The surface that the binder was set against was a patch of β-strands and neighboring loops on a BclA C-terminal domain-containing protein from Clostridium. All structures and effects on binding described here were computed, and none was tested experimentally.

Target sequence: MSSASLYSFTPPSTNITINETGFYRIYYTALTTSSNEITEVFIGGAPVPGSAQKSPGNNEVVGLVDAQVATAPAILKIRNVDTQNITIAPATTIPGTTTNTVTASVAILKIM

Starting minibinder, 66 residues: SRPVVSIKGSAPDSADATPEEIERAEREVDRLIAEGRYRAAQEILRNSPGFDLLQAARLQQALLNE

Here is the predicted structure of the unmutated complex.
């Protein structure tokens, strides 16, 4: 089942699960009303070495990390590791629709 | 006017929440979201340090649609 489900996201759970071992490039963004956020990437409950990074302080979190997944399946988390709160900005409804803008996104690419 | 979701920060070297406690709180938030109890989920998230950004964003989206 691995090729048909390299990662999984099964609502109502908010977990994103990586289902194959390998090396991954992970890019994430969030629109915030806070600033100077510090986030760290966790895979399988462990921090990815070198992934703690401070956001640019302009109401957004941006992060890019290359990470090894040595044991699968593994849950991907992006955690607040600073003493300041991170505040997610509200989404905006696209005029004339019931569709809301995205306030956070993650892209995961298996590179090896 | 719209609800705003905040992810509580944690002190360095703090013992406020163990990995197990964080995981339990995250499961409870997921359960509350599945039940449509978004305000209760928000309160847990606001009071639990080290919370996941993606879970918080999901809750923010749910609150907007409520």

The starting design, which had no reliably modeled position on the target, was the first reference. Each trial made substitutions in the reference binder and replaced it only if predicted binding improved.

## Trial 1

Changing isoleucine 7 to valine, glutamate 26 to arginine and phenylalanine 51 to glutamate was expected to weaken binding. Two loop side chains became less hydrophobic and a charge in helix 1 was reversed, but neither design docked convincingly, so contacts offered no explanation.

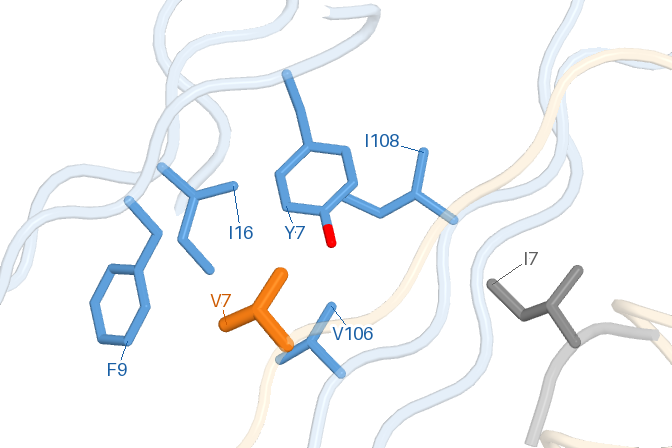
Isoleucine 7 to valine near target Phe9, Ile16 and Val106, with the old binder overlaid on the new pose, the old side chain gray, the new one orange and target residues blue. Throughout, dashed lines are the polar contacts of just the one model drawn; the description keeps to bonds found in a majority of the models.

## Trial 2

With isoleucine 7 to glutamine, arginine 58 to proline and leucine 64 to phenylalanine, one would have expected looser binding than the reference's. Placement remained uncertain. Proline lacks the backbone NH that a helix needs, so it may have disturbed helix 3.

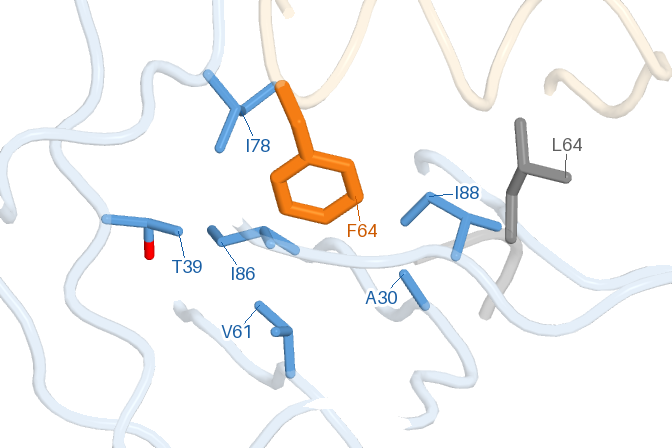
Leucine 64 to phenylalanine near target Val61, Ile78 and Ile88, with the old binder overlaid on the new pose.

## Trial 3

The variant with arginine 2 to valine and serine 10 to histidine was predicted to be a roughly equivalent binder. Removing a charge and adding a ring in the N-terminal loop left the binding site unresolved, and the reference stayed.

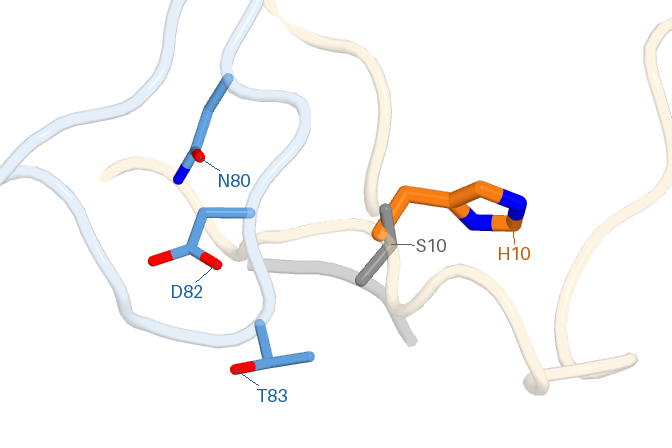
Serine 10 to histidine near target Asn80, Asp82 and Thr83.

## Trial 4

Upon changing alanine 56 to valine, arginine 58 to alanine and asparagine 65 to leucine, the complex was predicted to form less readily. Helix 3 became more hydrophobic without gaining any dependable contact.

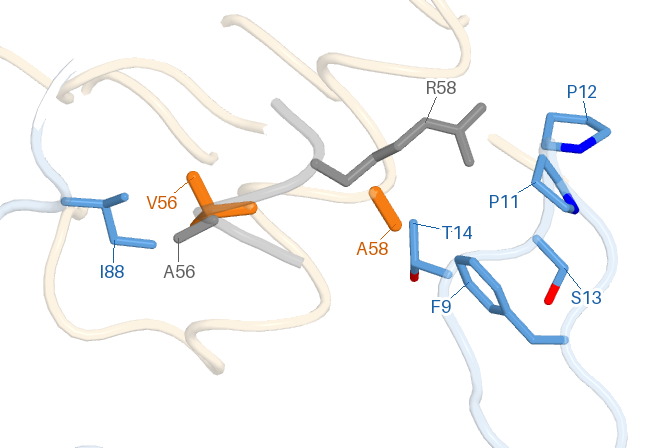
Arginine 58 to alanine and alanine 56 to valine near target Phe9, Thr14 and Ile88.

## Trial 5

Proline 12 to alanine with leucine 53 to tyrosine was expected to weaken binding. The first could loosen a loop and the second put a bulky ring in helix 3, but without a trustworthy complex neither could be blamed.

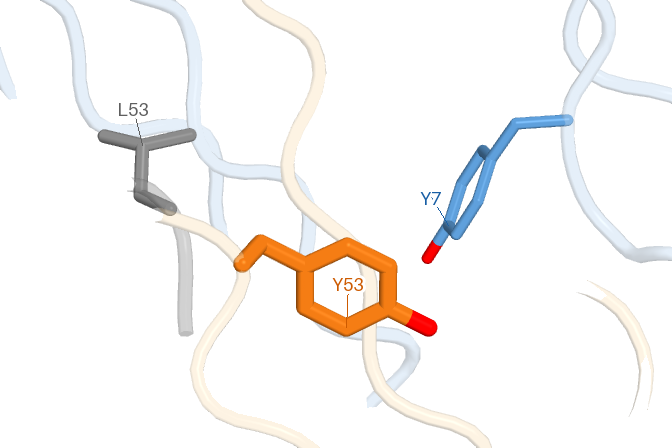
Leucine 53 to tyrosine near target Tyr7, with the old binder overlaid on the new pose.

## Trial 6

One would have expected the variant with serine 6 to aspartate, glutamine 61 to arginine and asparagine 65 to serine to bind about as tightly as the reference. New charges in the loop and helix 3 did not settle its placement, and it was not kept.

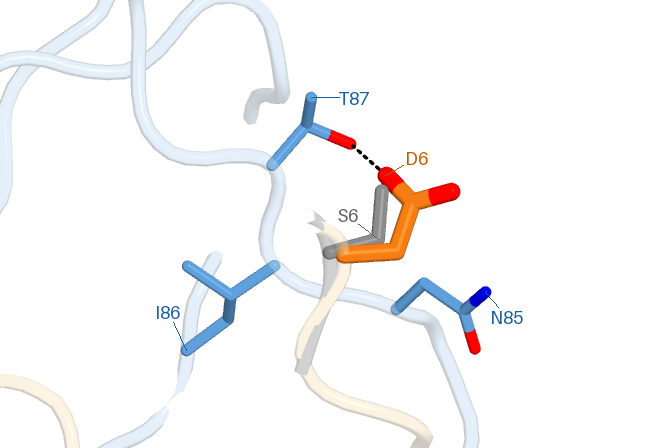
Serine 6 to aspartate near target Asn85, Ile86 and Thr87.

## Trial 7

Isoleucine 7 to methionine, phenylalanine 51 to histidine and aspartate 52 to leucine gave a weaker predicted binder. The loop before helix 3 lost a negative charge and gained a more polar ring, with no credible contacts to explain the decline.

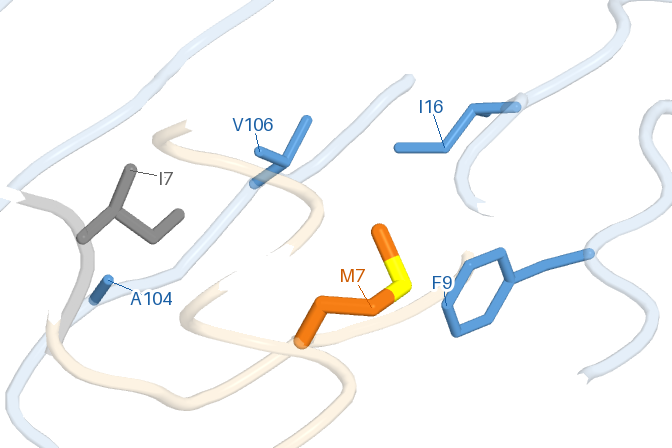
Isoleucine 7 to methionine near target Phe9, Ala104 and Val106, with the old binder overlaid on the new pose.

## Trial 8

After serine 10 to tyrosine, aspartate 52 to tryptophan and asparagine 65 to tyrosine, the modeled complex formed less readily. Large aromatics can bury considerable surface, but these, in two loops and helix 3, found no definite seat on the target.

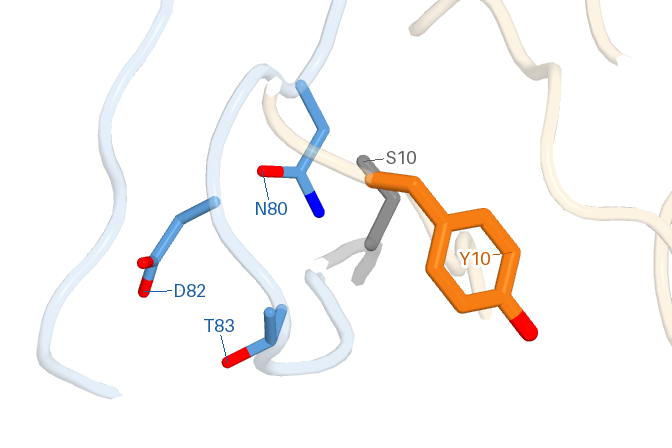
Serine 10 to tyrosine near target Asn80, Asp82 and Thr83.

## Trial 9

Aspartate 52 to glutamate with leucine 54 to lysine was expected to reduce binding. A loop acid grew longer and a hydrophobic side chain in helix 3 became charged. Docking stayed ambiguous, leaving the cause open.

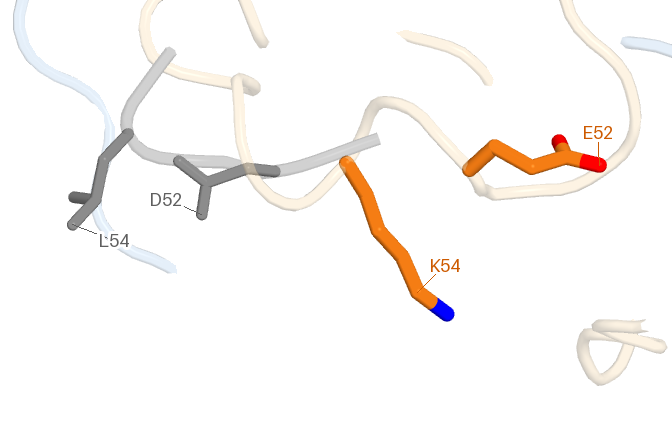
Aspartate 52 to glutamate and leucine 54 to lysine, with the old binder overlaid on the new pose and no target residue close enough to draw.

## Trial 10

With isoleucine 7 to threonine and arginine 58 to alanine, one would have expected about the same affinity as the reference's. Smaller side chains in the loop and helix 3 produced no reliable interface, so the reference stood.

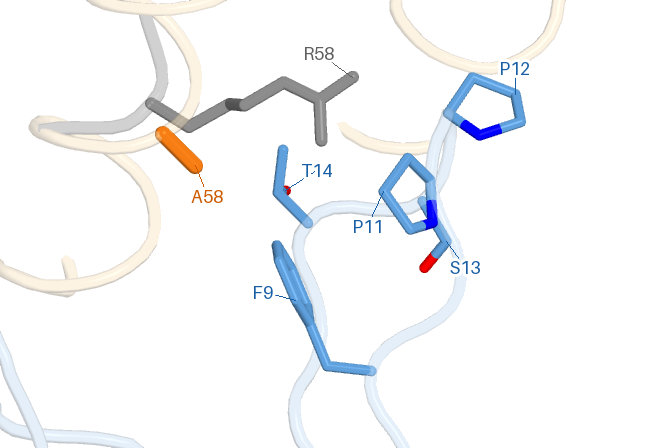
Arginine 58 to alanine near target Phe9, Pro12 and Thr14.

## Trial 11

The variant with isoleucine 7, leucine 53 and arginine 58 each changed to valine was a weaker binder by prediction. Valine's branched side chain suits helices poorly, which may have mattered in helix 3, though no firm contacts were available to judge by.

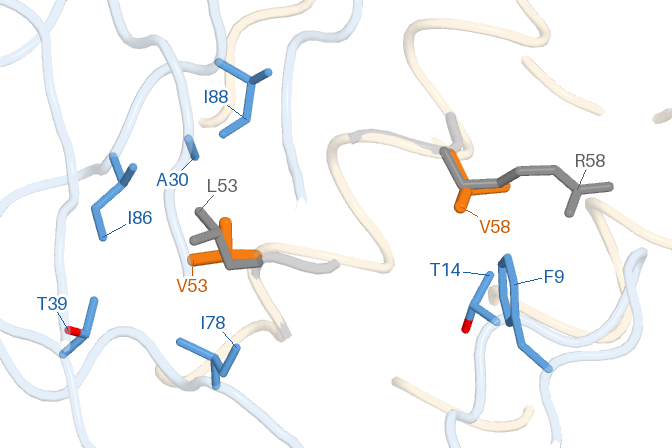
Leucine 53 to valine and arginine 58 to valine near target Phe9, Thr14, Ile78 and Ile88.

## Trial 12

Upon changing isoleucine 7 to phenylalanine, glycine 9 to alanine and glutamine 60 to glutamate, the complex was computed to form less readily. The N-terminal loop gained bulk and helix 3 a negative charge, but the binder's position was too uncertain to say why this hurt.

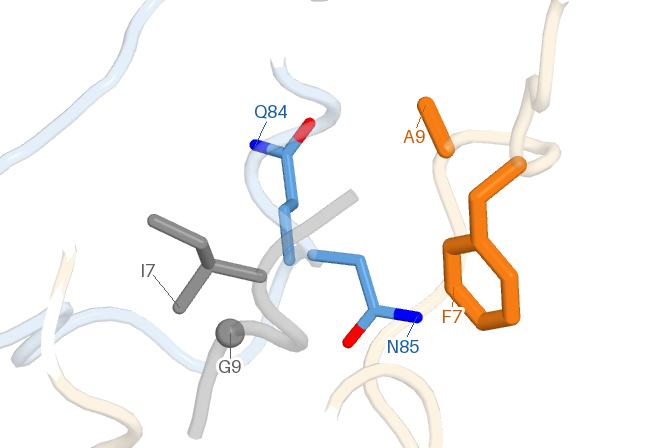
Isoleucine 7 to phenylalanine and glycine 9 to alanine near target Gln84 and Asn85, with the old binder overlaid on the new pose.

## Trial 13

Serine 10 to asparagine with phenylalanine 51 to methionine was expected to improve binding greatly, and the variant became the reference. A well-defined complex appeared for the first time. Binder Asn10 made a backbone-to-backbone hydrogen bond with target Asp82, and binder Met51 did the same with target Asn80.

Since these bonds used the main chain, the side chains may have helped indirectly. Asparagine accommodates unusual turn geometries, and methionine is more flexible than phenylalanine, so either might have let its loop settle against the target. Neither was tested alone.

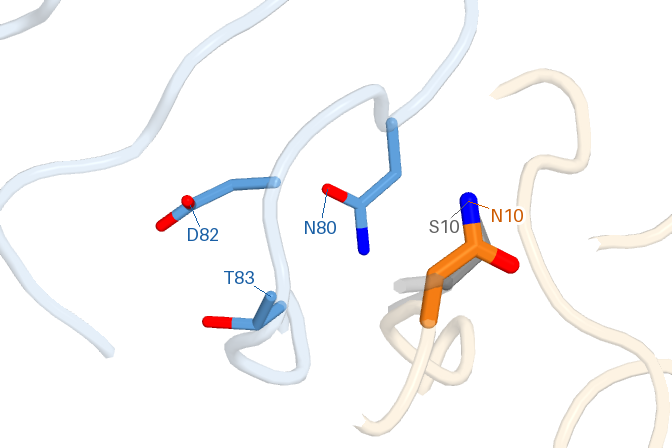
Serine 10 to asparagine beside target Asn80, Asp82 and Thr83.

## Trial 14

One would have expected the variant with isoleucine 7 to leucine, isoleucine 22 to valine and arginine 58 to leucine to bind more tightly, and all three were carried forward. In the loop, binder Leu7 kept isoleucine's backbone hydrogen bonds to target Asn80 and Ile86 and still rested on Ile86. In helix 1, the shorter Val22 only grazed target Arg79, which isoleucine had leaned on, while binder Asp30 gained contact with target Thr14.

In helix 3, Leu58 lay against target Phe9 and Thr14, as arginine had. Leucine could cover that largely nonpolar spot without burying a charge, a plausible but unisolated source of the gain.

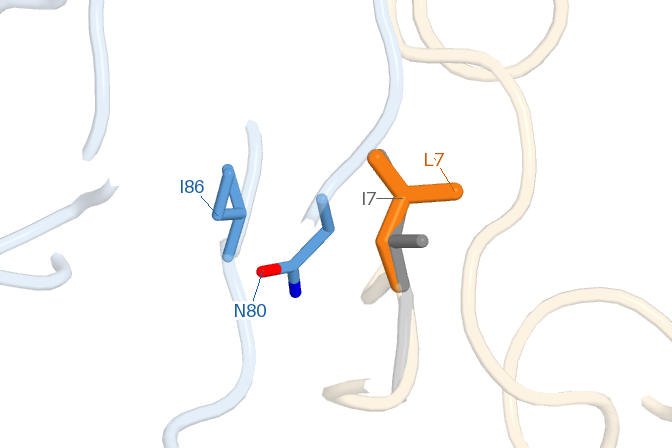
Isoleucine 7 to leucine beside target Asn80 and Ile86.

## Trial 15

Lysine 8 to valine, isoleucine 33 to leucine and leucine 64 to glutamate made a far weaker predicted binder, with no defined placement. In the reference, loop residue Lys8 had bonded through its backbone to target Asn80, Ile33 in helix 1 had brushed target Pro12 and Thr14, and Leu64 in helix 3 had rested on target Asn100. Valine might have distorted the loop, or glutamate might have resisted burial, but the effects could not be separated.

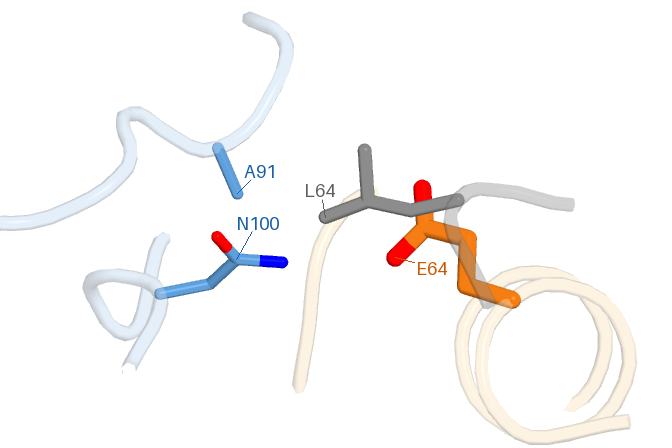
Leucine 64 to glutamate near target Ala91 and Asn100.

## Trial 16

After serine 6 to threonine and leucine 64 to serine, the modeled complex formed less readily. Binder Thr6 lay against target Asn85 but lacked serine's hydrogen bond to target Thr87. Binder Ser64 left target Asn100 to touch Ala91 and bond to its backbone.

Elsewhere, binder Ile33 and Gln60 gained contact with target Thr14 and Ala89, respectively. However, binder Asp30 lost its hydrogen bond to target Ser13, and binder Leu53 came away from target Ile88. The interface appeared to have shifted, perhaps at the expense of hydrophobic packing.

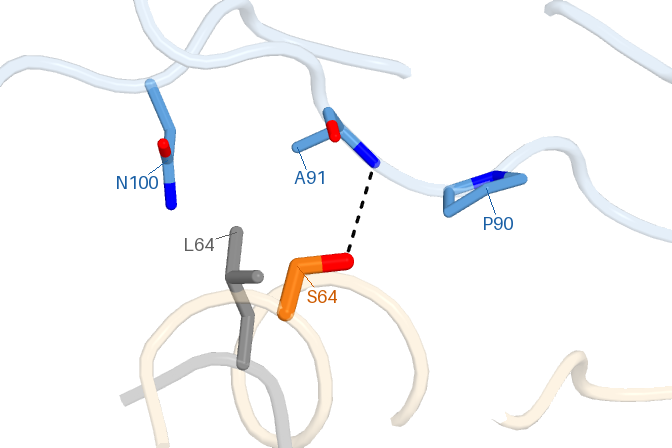
Leucine 64 to serine near target Pro90, Ala91 and Asn100.

## Trial 17

Asparagine 10 to tyrosine, leucine 53 to alanine and glutamine 60 to methionine were together expected to weaken binding sharply. The complex was no longer reliably modeled. Binder Leu53 had nestled among target Ala30, Val61, Ile78 and Ile88 while bonding to Ile78 backbone to backbone, and alanine would leave much of that hydrophobic space empty.

Binder Gln60 had lain on target Ile88 and hydrogen-bonded to the Ala89 backbone, which methionine's side chain is poorly equipped to do. Tyrosine may also have upset the loop that paired with target Asp82. Any of these could have contributed.

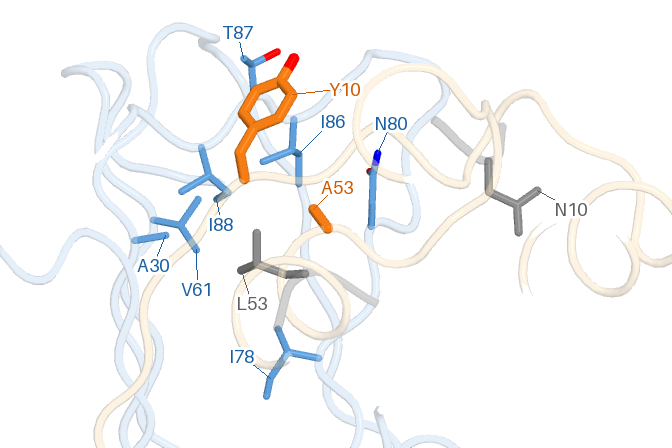
Leucine 53 to alanine and asparagine 10 to tyrosine near target Val61, Ile78, Asn80 and Ile88.

## Trial 18

With serine 6 to threonine, glutamine 55 to methionine and glutamine 61 to glutamate, one would have expected tighter binding, and this variant became the reference. Binder Thr6 kept the hydrogen bond to target Thr87 and added contact with Asn85, as a hydroxyl accompanied by a methyl group can. The same substitution had been in the weaker variant of trial 16, so its value may have depended on context.

In helix 3, Met55 gave up glutamine's hydrogen bond to target Thr14 but still lay against it. Binder Ile33 also gained contact with that threonine while Asp30 lost its packing there, suggesting a more hydrophobic cover. Binder Glu61 made no lasting contact, where glutamine had only skimmed target Thr101.

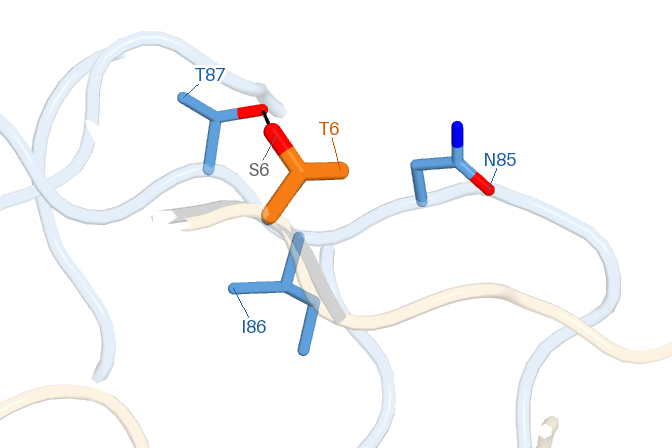
Serine 6 to threonine beside target Asn85, Ile86 and Thr87.

## Trial 19

The variant with arginine 2 to glutamate, alanine 34 to serine and glutamine 60 to alanine was a weaker predicted binder. Near the binder's N-terminus, Arg2 had lain on target Ala91 and hydrogen-bonded to its backbone and to Thr93, whereas the shorter, acidic Glu2 held nothing steadily. In helix 1, Ser34 still touched target Pro12. In helix 3, Ala60 lost the bond to the target's Ala89 backbone and hardly reached Ile88.

Binder Val4 also left target Pro90, and binder Asp30 left target Ser13. New contacts from binder Ala56, Leu64 and Asn65 to target Ile88, Ala91 and Asn100, respectively, apparently did not compensate.

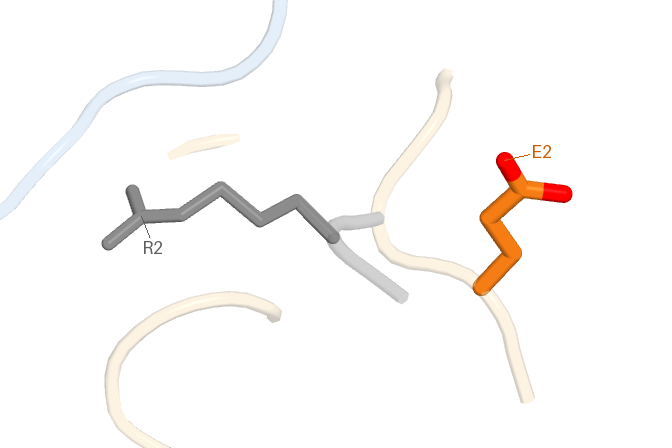
Arginine 2 to glutamate, with the old binder overlaid on the new pose and no target residue close enough to draw.

## What the predictions favored

The best design came from trial 18 and carried the substitutions of trials 13, 14 and 18. It had a confidently modeled interface and was predicted to bind far better than the start.

Final sequence: SRPVVTLKGNAPDSADATPEEVERAEREVDRLIAEGRYRAAQEILRNSPGMDLLMAALLQEALLNE

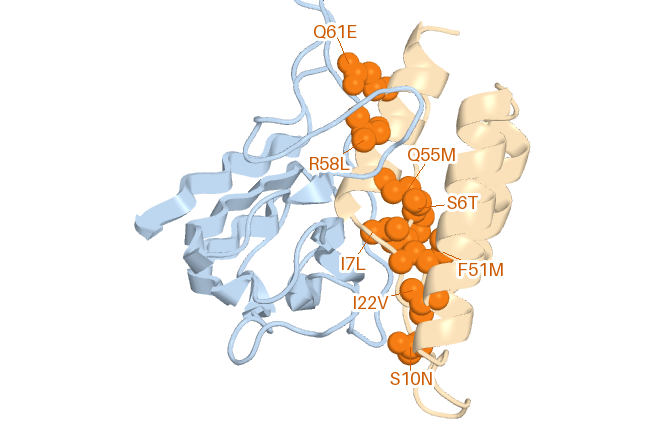
The final complex, with the target pale blue, the binder pale orange and side chains that differ from the start shown as orange spheres.

The predictions favored a binder whose loops paired with the target's backbone: Val5 with target Ile88, Leu7 with Ile86, Asn10 with Asp82, and Met51 with Asn80. Binder Leu53 extended this pairing to target Ile78 and filled the hydrophobic space among Ala30, Val61, Ile78 and Ile88, with binder Leu54 alongside on target Ile78 and Val106. Nonpolar side chains at binder positions 33, 55 and 58 suited target Thr14, with Leu58 also reaching Phe9.

Around this core, the models favored acids at binder positions 26 and 52, forming salt bridges with target Arg79 and Lys77, respectively. They also favored hydrogen-bonding side chains: binder Arg2 for target Ala91 and Thr93, Thr6 for Thr87, Asp30 for Ser13 and Thr14, and Gln60 for the Ala89 backbone.

Although substitutions were only ever tried in combination, the predictions argued against replacing binder Leu53, Gln60 or Leu64, against tyrosine at position 10, and against an acid at position 2.